User: A lone proline sits in a loop beside an alanine-rich helix at this site on an anti-sigma factor antagonist from Amycolatopsis. The binder is a nanobody, and both chains are numbered sequentially.

Target: MRQWPVGCRGATEIAITVRQIDDSAVVVAVRGEIDSTNAEALSGALSAALPGTARMIVDFGEVTFCGSSGLRVLVLAREACAARGTGFLVLPSPVVRRAVTMCELDRVLPLASEDETVTTRLTGHS

Starting nanobody: DVQLQESGGGLVQAGGSLRLSCAASGSIDSMLVVGWWRQAPGKEREFVARILSDRSTNLADSVKGRFTISIDSAENTLALQMNRLKPEDTAVYYCFAFLNSSYWGQGTQVTVSS

Folding the sequences together gives this model.
Amino acid sequence: MRQWPVGCRGATEIAITVRQIDDSAVVVAVRGEIDSTNAEALSGALSAALPGTARMIVDFGEVTFCGSSGLRVLVLAREACAARGTGFLVLPSPVVRRAVTMCELDRVLPLASEDETVTTRLTGHS
Amino acid sequence: DVQLQESGGGLVQAGGSLRLSCAASGSIDSMLVVGWWRQAPGKEREFVARILSDRSTNLADSVKGRFTISIDSAENTLALQMNRLKPEDTAVYYCFAFLNSSYWGQGTQVTVSS
């Protein structure tokens, strides 16, 4: 029996979780496909988690498609973090890394290296 | 559509305590984020405390050690215990919840006198 996505209403199926990984960092993790039907929900989750957070990590490791609306959400989140002095990092999937590069956003969005991604996910699971 | 209603605000002397409560029409346990924000006169609304979906909590630095946030699952309420209140804590306190959109209560006034 298939599990229903948790924490996401209804459009293209994505699942969002929000968790703390230490005293000062929050991880917003996303699984599935990000498009214009669900980008606002993702933006809302990031906005709700941002205040009082020293470092925001957006885990797109299980994102299998990221359209322009998803990339826009990441750019706006980075800008909101910068305005507050909050650290910002994206953990990409290969699909997301290619999308960021093809749109020439790699100078705007801080993407974790492969090693940093593995390390961060091990910490986030504990 | 989630409706949020705050209660427990009022006037209290500095050093005193208040407990705010927020009743929700939808299950608080299912939310990605629930929390409290406040707005003092002439200031922007600011973060006070939240509980995340993994039940971890975050508090603003200005209230750490004095405020505690909790969920009462049986009553389906979110609470903010406020101790050692200071005049700077004077504000309208808003209950907040997020699942697929943001939901705000109408606010409850807390006034801390010197």
């Amino acid at each position: 029996m298939r599990q229903w996505p948790v924490g996401c209403r209804g459009a293209t199926e994505i699942a969002i979780t929000v968790r703390q990984i230490d005293d000062s960092a929050v991880v917003v993790a996303v699984r599935g496909e990000i498009d214009s039907t669900n980008a606002e929900a993702l933006s809302g989750a990031l906005s709700a988690a941002l205040p009082g957070t020293a470092r925001m990590i957006v885990d797109f490791g299980e994102v299998t498609f990221c359209g322009s609306s998803g990339l826009r959400v990441l750019v706006l989140a980075r800008e909101a973090c910068a305005a507050r002095g909050t650290g910002f990092l994206v953990l990409p999937s290969p699909v997301v890394r290619r999308a960021v590069t093809m749109c020439e956003l790699d100078r705007v969005l801080p993407l974790a290296s492969e090693d940093e991604t593995v390390t961060t996910r091990l910490t986030g699971h504990s | 559509d989630v409706q949020l209603q705050e209660s427990g605000g009022g006037l209290v002397q500095a050093g005193g305590s208040l407990r705010l409560s927020c009743a929700a029409s939808g299950s608080i346990d299912s939310m990605l984020v629930v929390g409290w924000w406040r707005q003092a006169p002439g200031k922007e609304r600011e973060f006070v405390a939240r509980i995340l979906s993994d039940r971890s909590t975050n508090l603003a630095d200005s209230v750490k050690g004095r405020f505690t946030i909790s969920i009462d699952s049986a009553e389906n309420t979110l609470a903010l215990q406020m101790n050692r209140l200071k005049p700077e804590d004077t504000a309208v306190y808003y209950c907040f919840a997020f699942l697929n959109s943001s939901y705000w209560g109408q606010g409850t006034q807390v006034t801390v006198s010197s």

How do they meet?

Model: Every structure and binding outcome here is computed, not measured. That target proline, P51, lies against the binder's framework residues W37 and F47. The binder's CDR2 runs along the target strand at V18 to Q20, while CDR3 covers the helix at A41 to A48. Each design is compared with the template, meaning the best sequence so far. Replacements are always in the binder, and the residues they contact are the target's.

User: N58 in CDR2 only grazes Q20. Rate N58->D: helps, hurts, or neutral?

Model: It hurts badly in the prediction, and no reliable pose emerges. So faint a contact hardly explains that, though the new negative charge may be unwelcome.

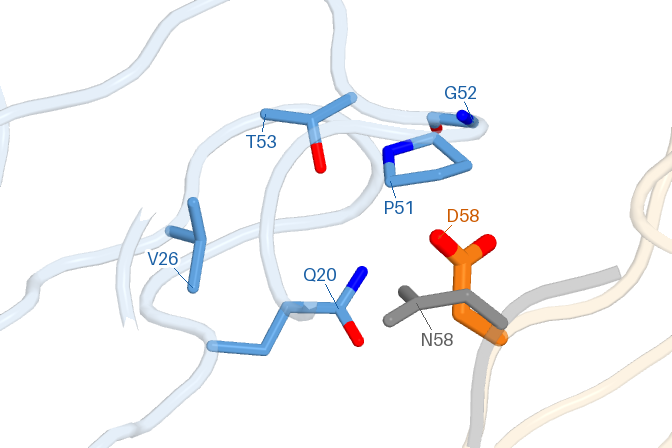
N58->D near target Q20, P51 and G52, with the old side chain gray, the new one orange and target residues blue. Dashes in these pictures mark polar contacts in a single prediction; the description keeps to bonds found in a majority of the models.

User: R50 in CDR2 rests on A49 and hydrogen-bonds to T53 and the backbone of A49 and P51. What does R50->K do to affinity?

Model: It raises predicted affinity greatly and becomes the template. Lysine keeps everything but the T53 bond, and binder N58 now meets G52. Its compact charged tip probably fits the backbone carbonyls at the helix end better.

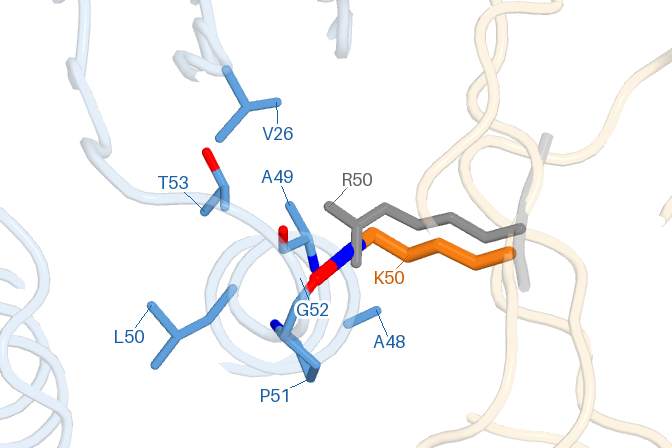
R50->K beside target A49, P51 and T53.

User: S53 in CDR2 hydrogen-bonds to the V18 backbone. What happens to binding with S53->M?

Model: Predicted binding stays about put, and the template is unchanged. Methionine lies against T17 and V18, perhaps making up for the lost bond.

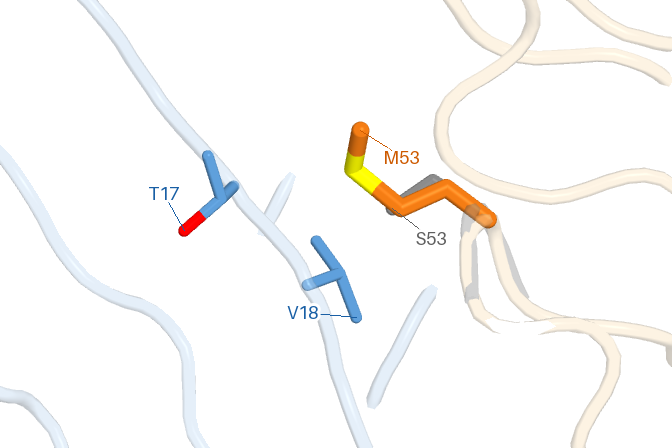
S53->M beside target T17 and V18.

User: L52 in CDR2 sits against V18, R19 and Q20. Does L52->F give the target a stronger partner?

Model: No, a much weaker one is predicted. The ring reaches V26 and A49 but leaves R19, and binder K50 gains a bond to the A48 backbone. The ring may be too bulky to sit well along the strand.

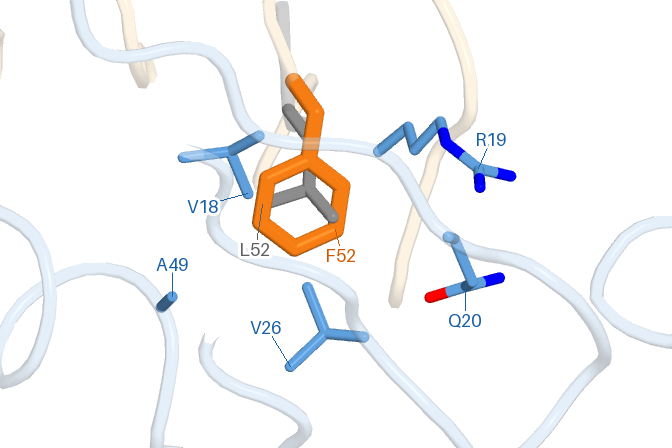
L52->F among target V18, R19, Q20, V26 and A49.

User: Back at S53 and its bond to the V18 backbone, how does S53->T rate?

Model: It is predicted to hurt. Threonine keeps that bond, adds one between backbones with V18, and touches T17 and V18, so the contacts don't explain the loss.

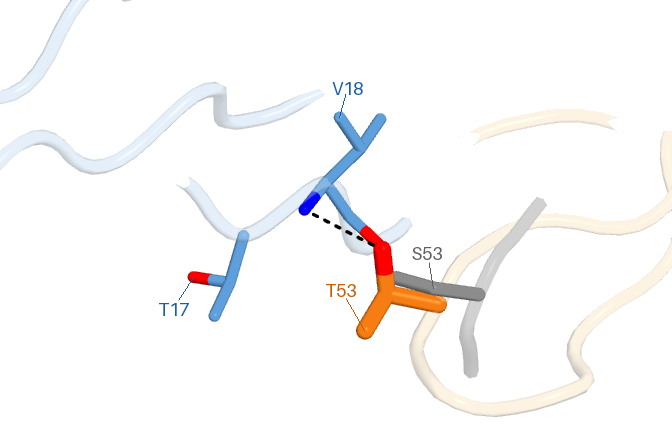
S53->T beside target T17 and V18.

User: F98 in CDR3 covers G44, A45 and A48. What does F98->G do to affinity?

Model: It sharply reduces predicted affinity. Glycine only brushes A48 and the pose moves, with binder K50 bonding to T53 and N58 leaving G52. Such small helix residues probably need a broad side chain to cover them.

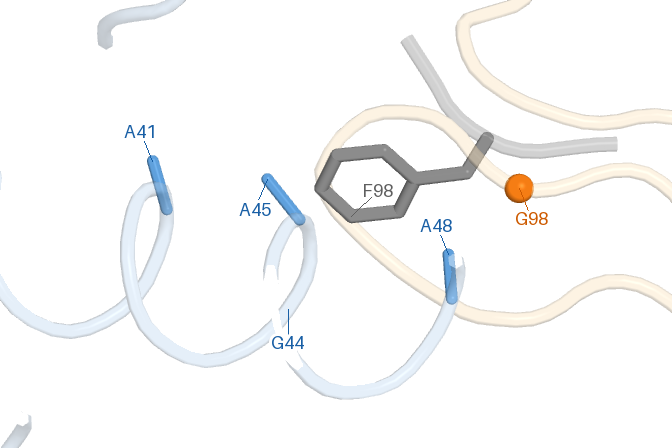
F98->G over target A41, G44, A45 and A48.

User: N100 in CDR3 just brushes A41. What happens with N100->D?

Model: Predicted binding decreases. Aspartate only skims V6, G7 and A41, so its charge may lack a partner.

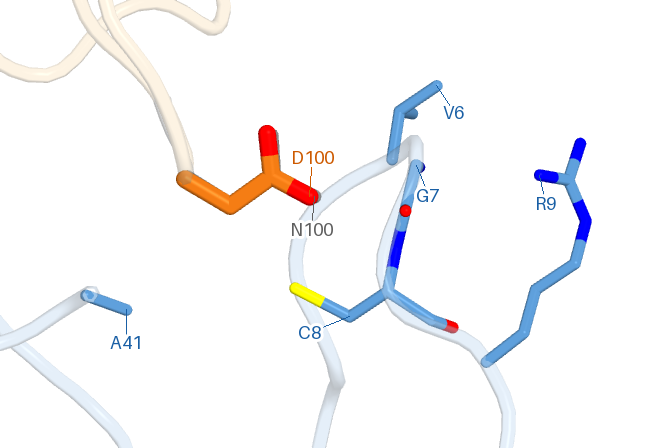
N100->D near target V6, G7 and A41.

User: In CDR1, L32 contacts I16 and V18, and V33 contacts A48, while S53 bonds to V18. Does L32->R + V33->T + S53->Y make a stronger partner?

Model: No, a far weaker one in the model, with no dependable pose. The blame can't be assigned to any one replacement.

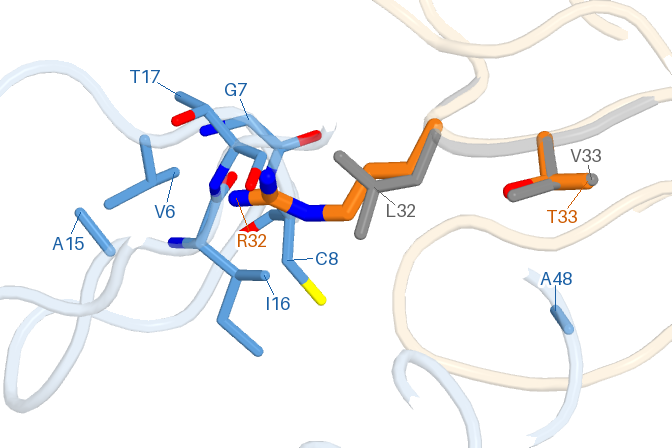
L32->R + V33->T overlaid on the template's pose, near target I16 and A48.

User: Rate L32->K, which replaces that same leucine against I16 and V18.

Model: It helps in the prediction and becomes the template. Lysine still touches I16 and now hydrogen-bonds to its backbone, suggesting that this strand welcomes a polar partner. Binder V33 gains V18, S53 gains T17 and K50 bonds to the A48 backbone, while N58 loses G52 and F98 loses A48.

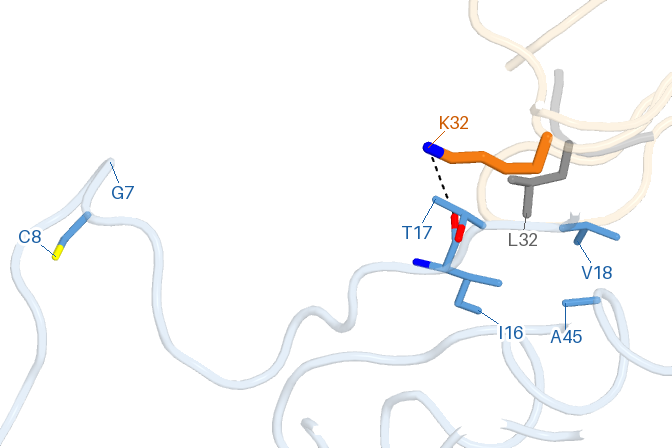
L32->K beside target I16, T17 and V18.

User: F98 now lies over A41, G44 and A45. What does F98->Y do to affinity?

Model: It reduces predicted affinity. Tyrosine keeps those contacts and bonds to the A41 backbone, but binder S53 loses T17. The new bond may not repay the cost of taking a hydroxyl out of water.

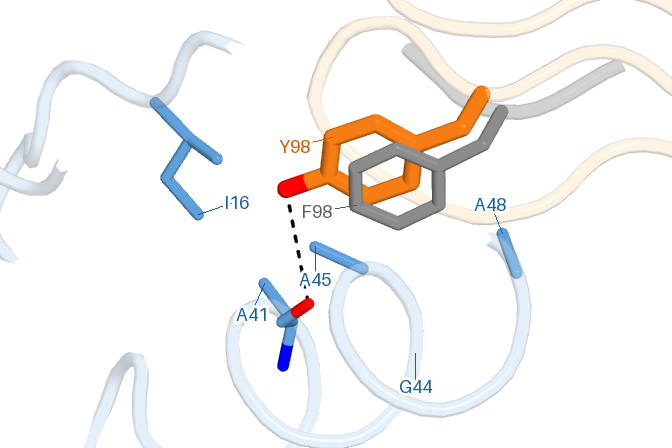
F98->Y over target A41, G44 and A45.

User: K50 bonds to the backbone of A48, A49 and P51. What happens with K50->Y?

Model: Predicted binding decreases steeply, and no credible pose is found. A rigid, neutral ring presumably can't serve those clustered carbonyls as lysine does.

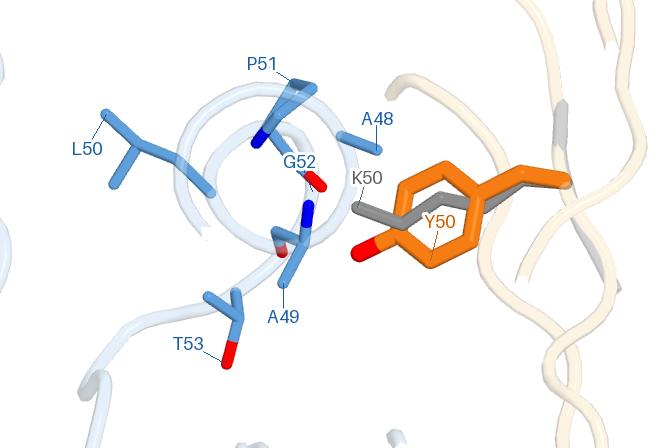
K50->Y overlaid on the template's pose, near target A48, A49 and P51.

User: K32 holds I16, K50 holds those carbonyls, and S56 in CDR2 grazes Q20. Does K32->I + K50->E + S56->P make a stronger partner?

Model: No, a much weaker one is expected, and the pose is unresolved. Glutamate facing carbonyl oxygens is a plausible culprit, but this design doesn't isolate it.

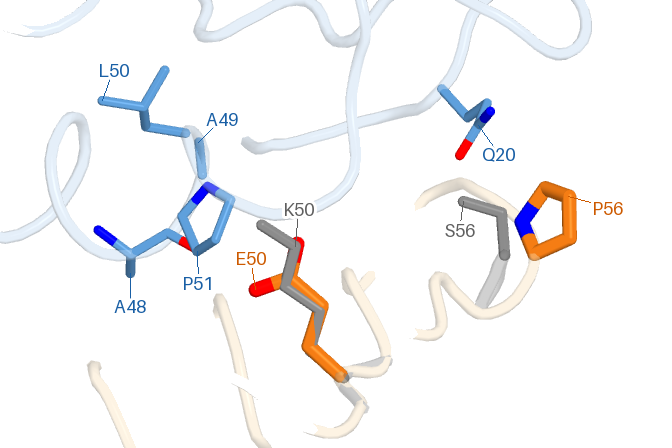
K50->E + S56->P overlaid on the template's pose, near target Q20, A49 and P51.

User: N58 now hydrogen-bonds to Q20. Rate N58->Y.

Model: It hurts, as modelled. Tyrosine touches Q20, G52 and T53 and bonds to the A25 backbone, and binder S56 engages Q20. However, L52 loses Q20 and S53 no longer nestles against T17 and V18, so the ring may pry CDR2 from the strand.

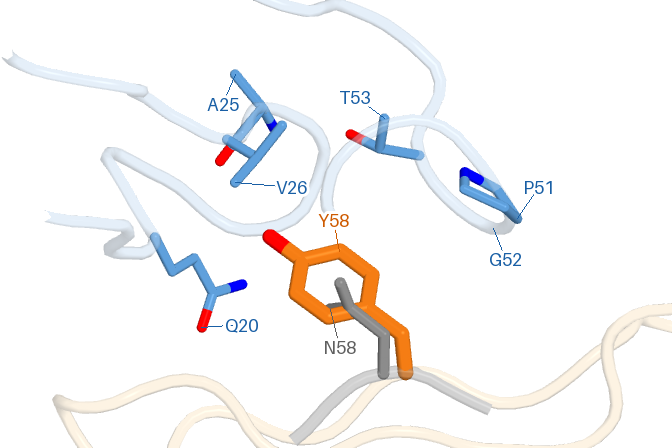
N58->Y among target Q20, A25, G52 and T53.

User: K32 touches and bonds to I16, S56 grazes Q20, and S101 in CDR3 has no lasting contact. What does K32->S + S56->A + S101->G do to affinity?

Model: It raises predicted affinity, and all three enter the template. S32 keeps the I16 backbone bond, A56 rests on Q20, and G101 brushes A41. Binder W37 gains A48 and F98 gains I16, while F47 loses G52. Smaller side chains may allow a closer fit, though none can be credited individually.

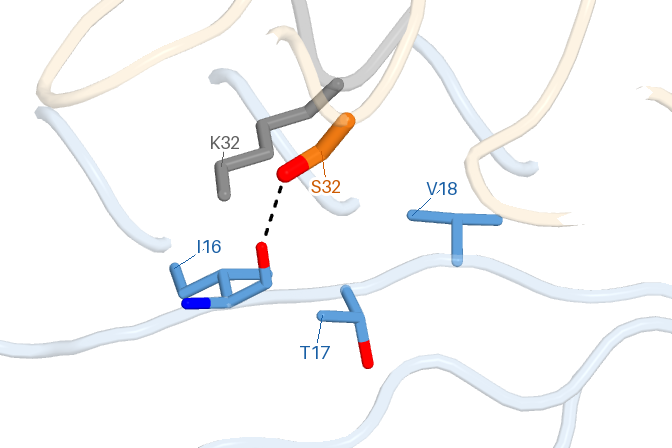
K32->S beside target I16, T17 and V18.

User: S32 bonds to I16, D54 in CDR2 touches R19 and bonds to the Q20 backbone, and F96 in CDR3 covers A48. What happens with S32->L + D54->N + F96->G?

Model: Predicted binding decreases greatly, with no trustworthy pose. A hydroxyl, a negative charge near R19 and a ring on the helix all go at once, and any could matter.

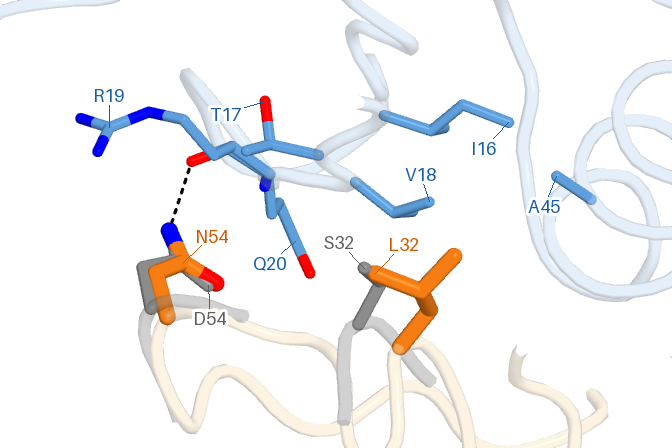
S32->L + D54->N overlaid on the template's pose, near target I16, R19 and Q20.

User: Given serine's bond to the I16 backbone, does S32->Y make a stronger partner?

Model: No, a far weaker one by prediction. Tyrosine touches I16 without that bond. Binder L52 gains V26, but W37 loses A48 and S53 no longer sits against T17 and V18, suggesting that the ring disturbs the wider fit.

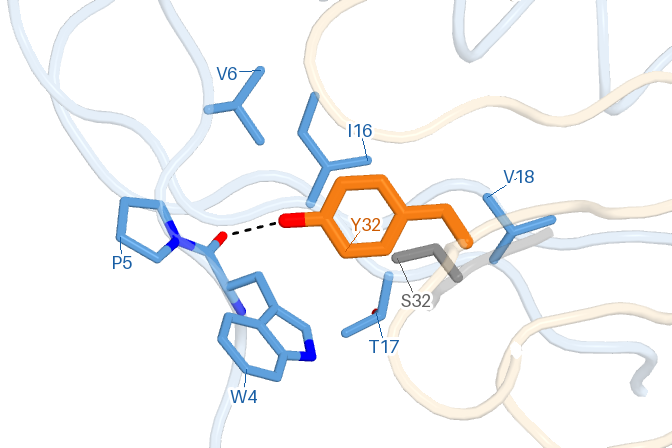
S32->Y near target I16, T17 and V18.

User: L52 lines V18 to Q20, S53 touches T17 and bonds to V18, and F98 covers I16, A41, G44 and A45. Rate L52->F + S53->R + F98->L.

Model: It hurts badly in the model. F52 adds V26, but R53 finds no stable contact and L98 keeps only A45. Binder S32 loses its I16 bond, and D54 lets go of R19 and Q20. L52->F also fares poorly alone, but the shares here can't be separated.

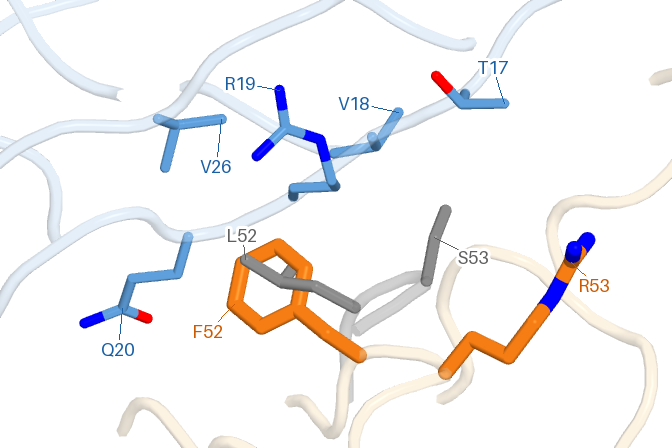
L52->F + S53->R along target T17 to Q20 and V26.

User: Which design comes out best?

Model: The one carrying L32->S + R50->K + S56->A + S101->G relative to the start. It is predicted to bind far better than the starting nanobody, and its interface is modelled with confidence.

Its sequence: DVQLQESGGGLVQAGGSLRLSCAASGSIDSMSVVGWWRQAPGKEREFVAKILSDRATNLADSVKGRFTISIDSAENTLALQMNRLKPEDTAVYYCFAFLNGSYWGQGTQVTVSS

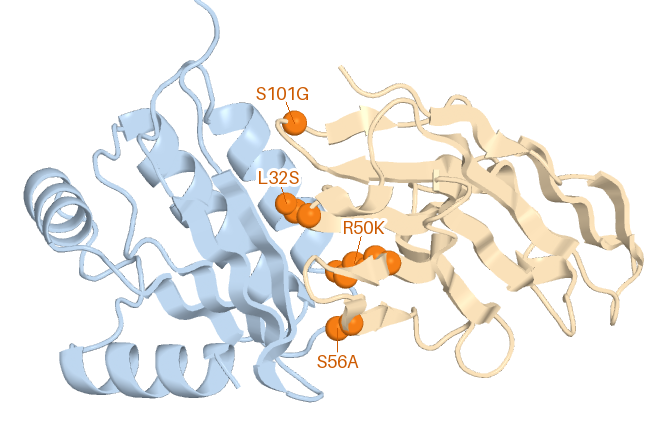
The whole final complex, with the target pale blue, the binder pale orange and side chains that differ from the start as orange spheres.

User: What does this target want from a binder?

Model: The predictions favor hydrogen bonds to its exposed backbone and nonpolar cover for its helix. Lysine at binder position 50 serves the carbonyls of target A48, A49 and P51. Along the target strand, they favor serine or lysine at binder 32 to bond with I16, leucine at 52 against V18 to Q20, and serine at 53 to bond with V18, though methionine does about as well there. Binder D54, A56 and N58 complete the contact around target R19 and Q20.

On the helix, they favor phenylalanine at binder 98 over glycine or tyrosine. Binder V33, W37 and F96 cover target A48 and F47 meets P51, though none of these is tested alone.

They disfavor tyrosine at binder 32, 50 and 58, phenylalanine at 52, threonine at 53, and aspartate at 58 and 100. Extra contacts alone are a poor guide, since several designs gain them while losing predicted affinity.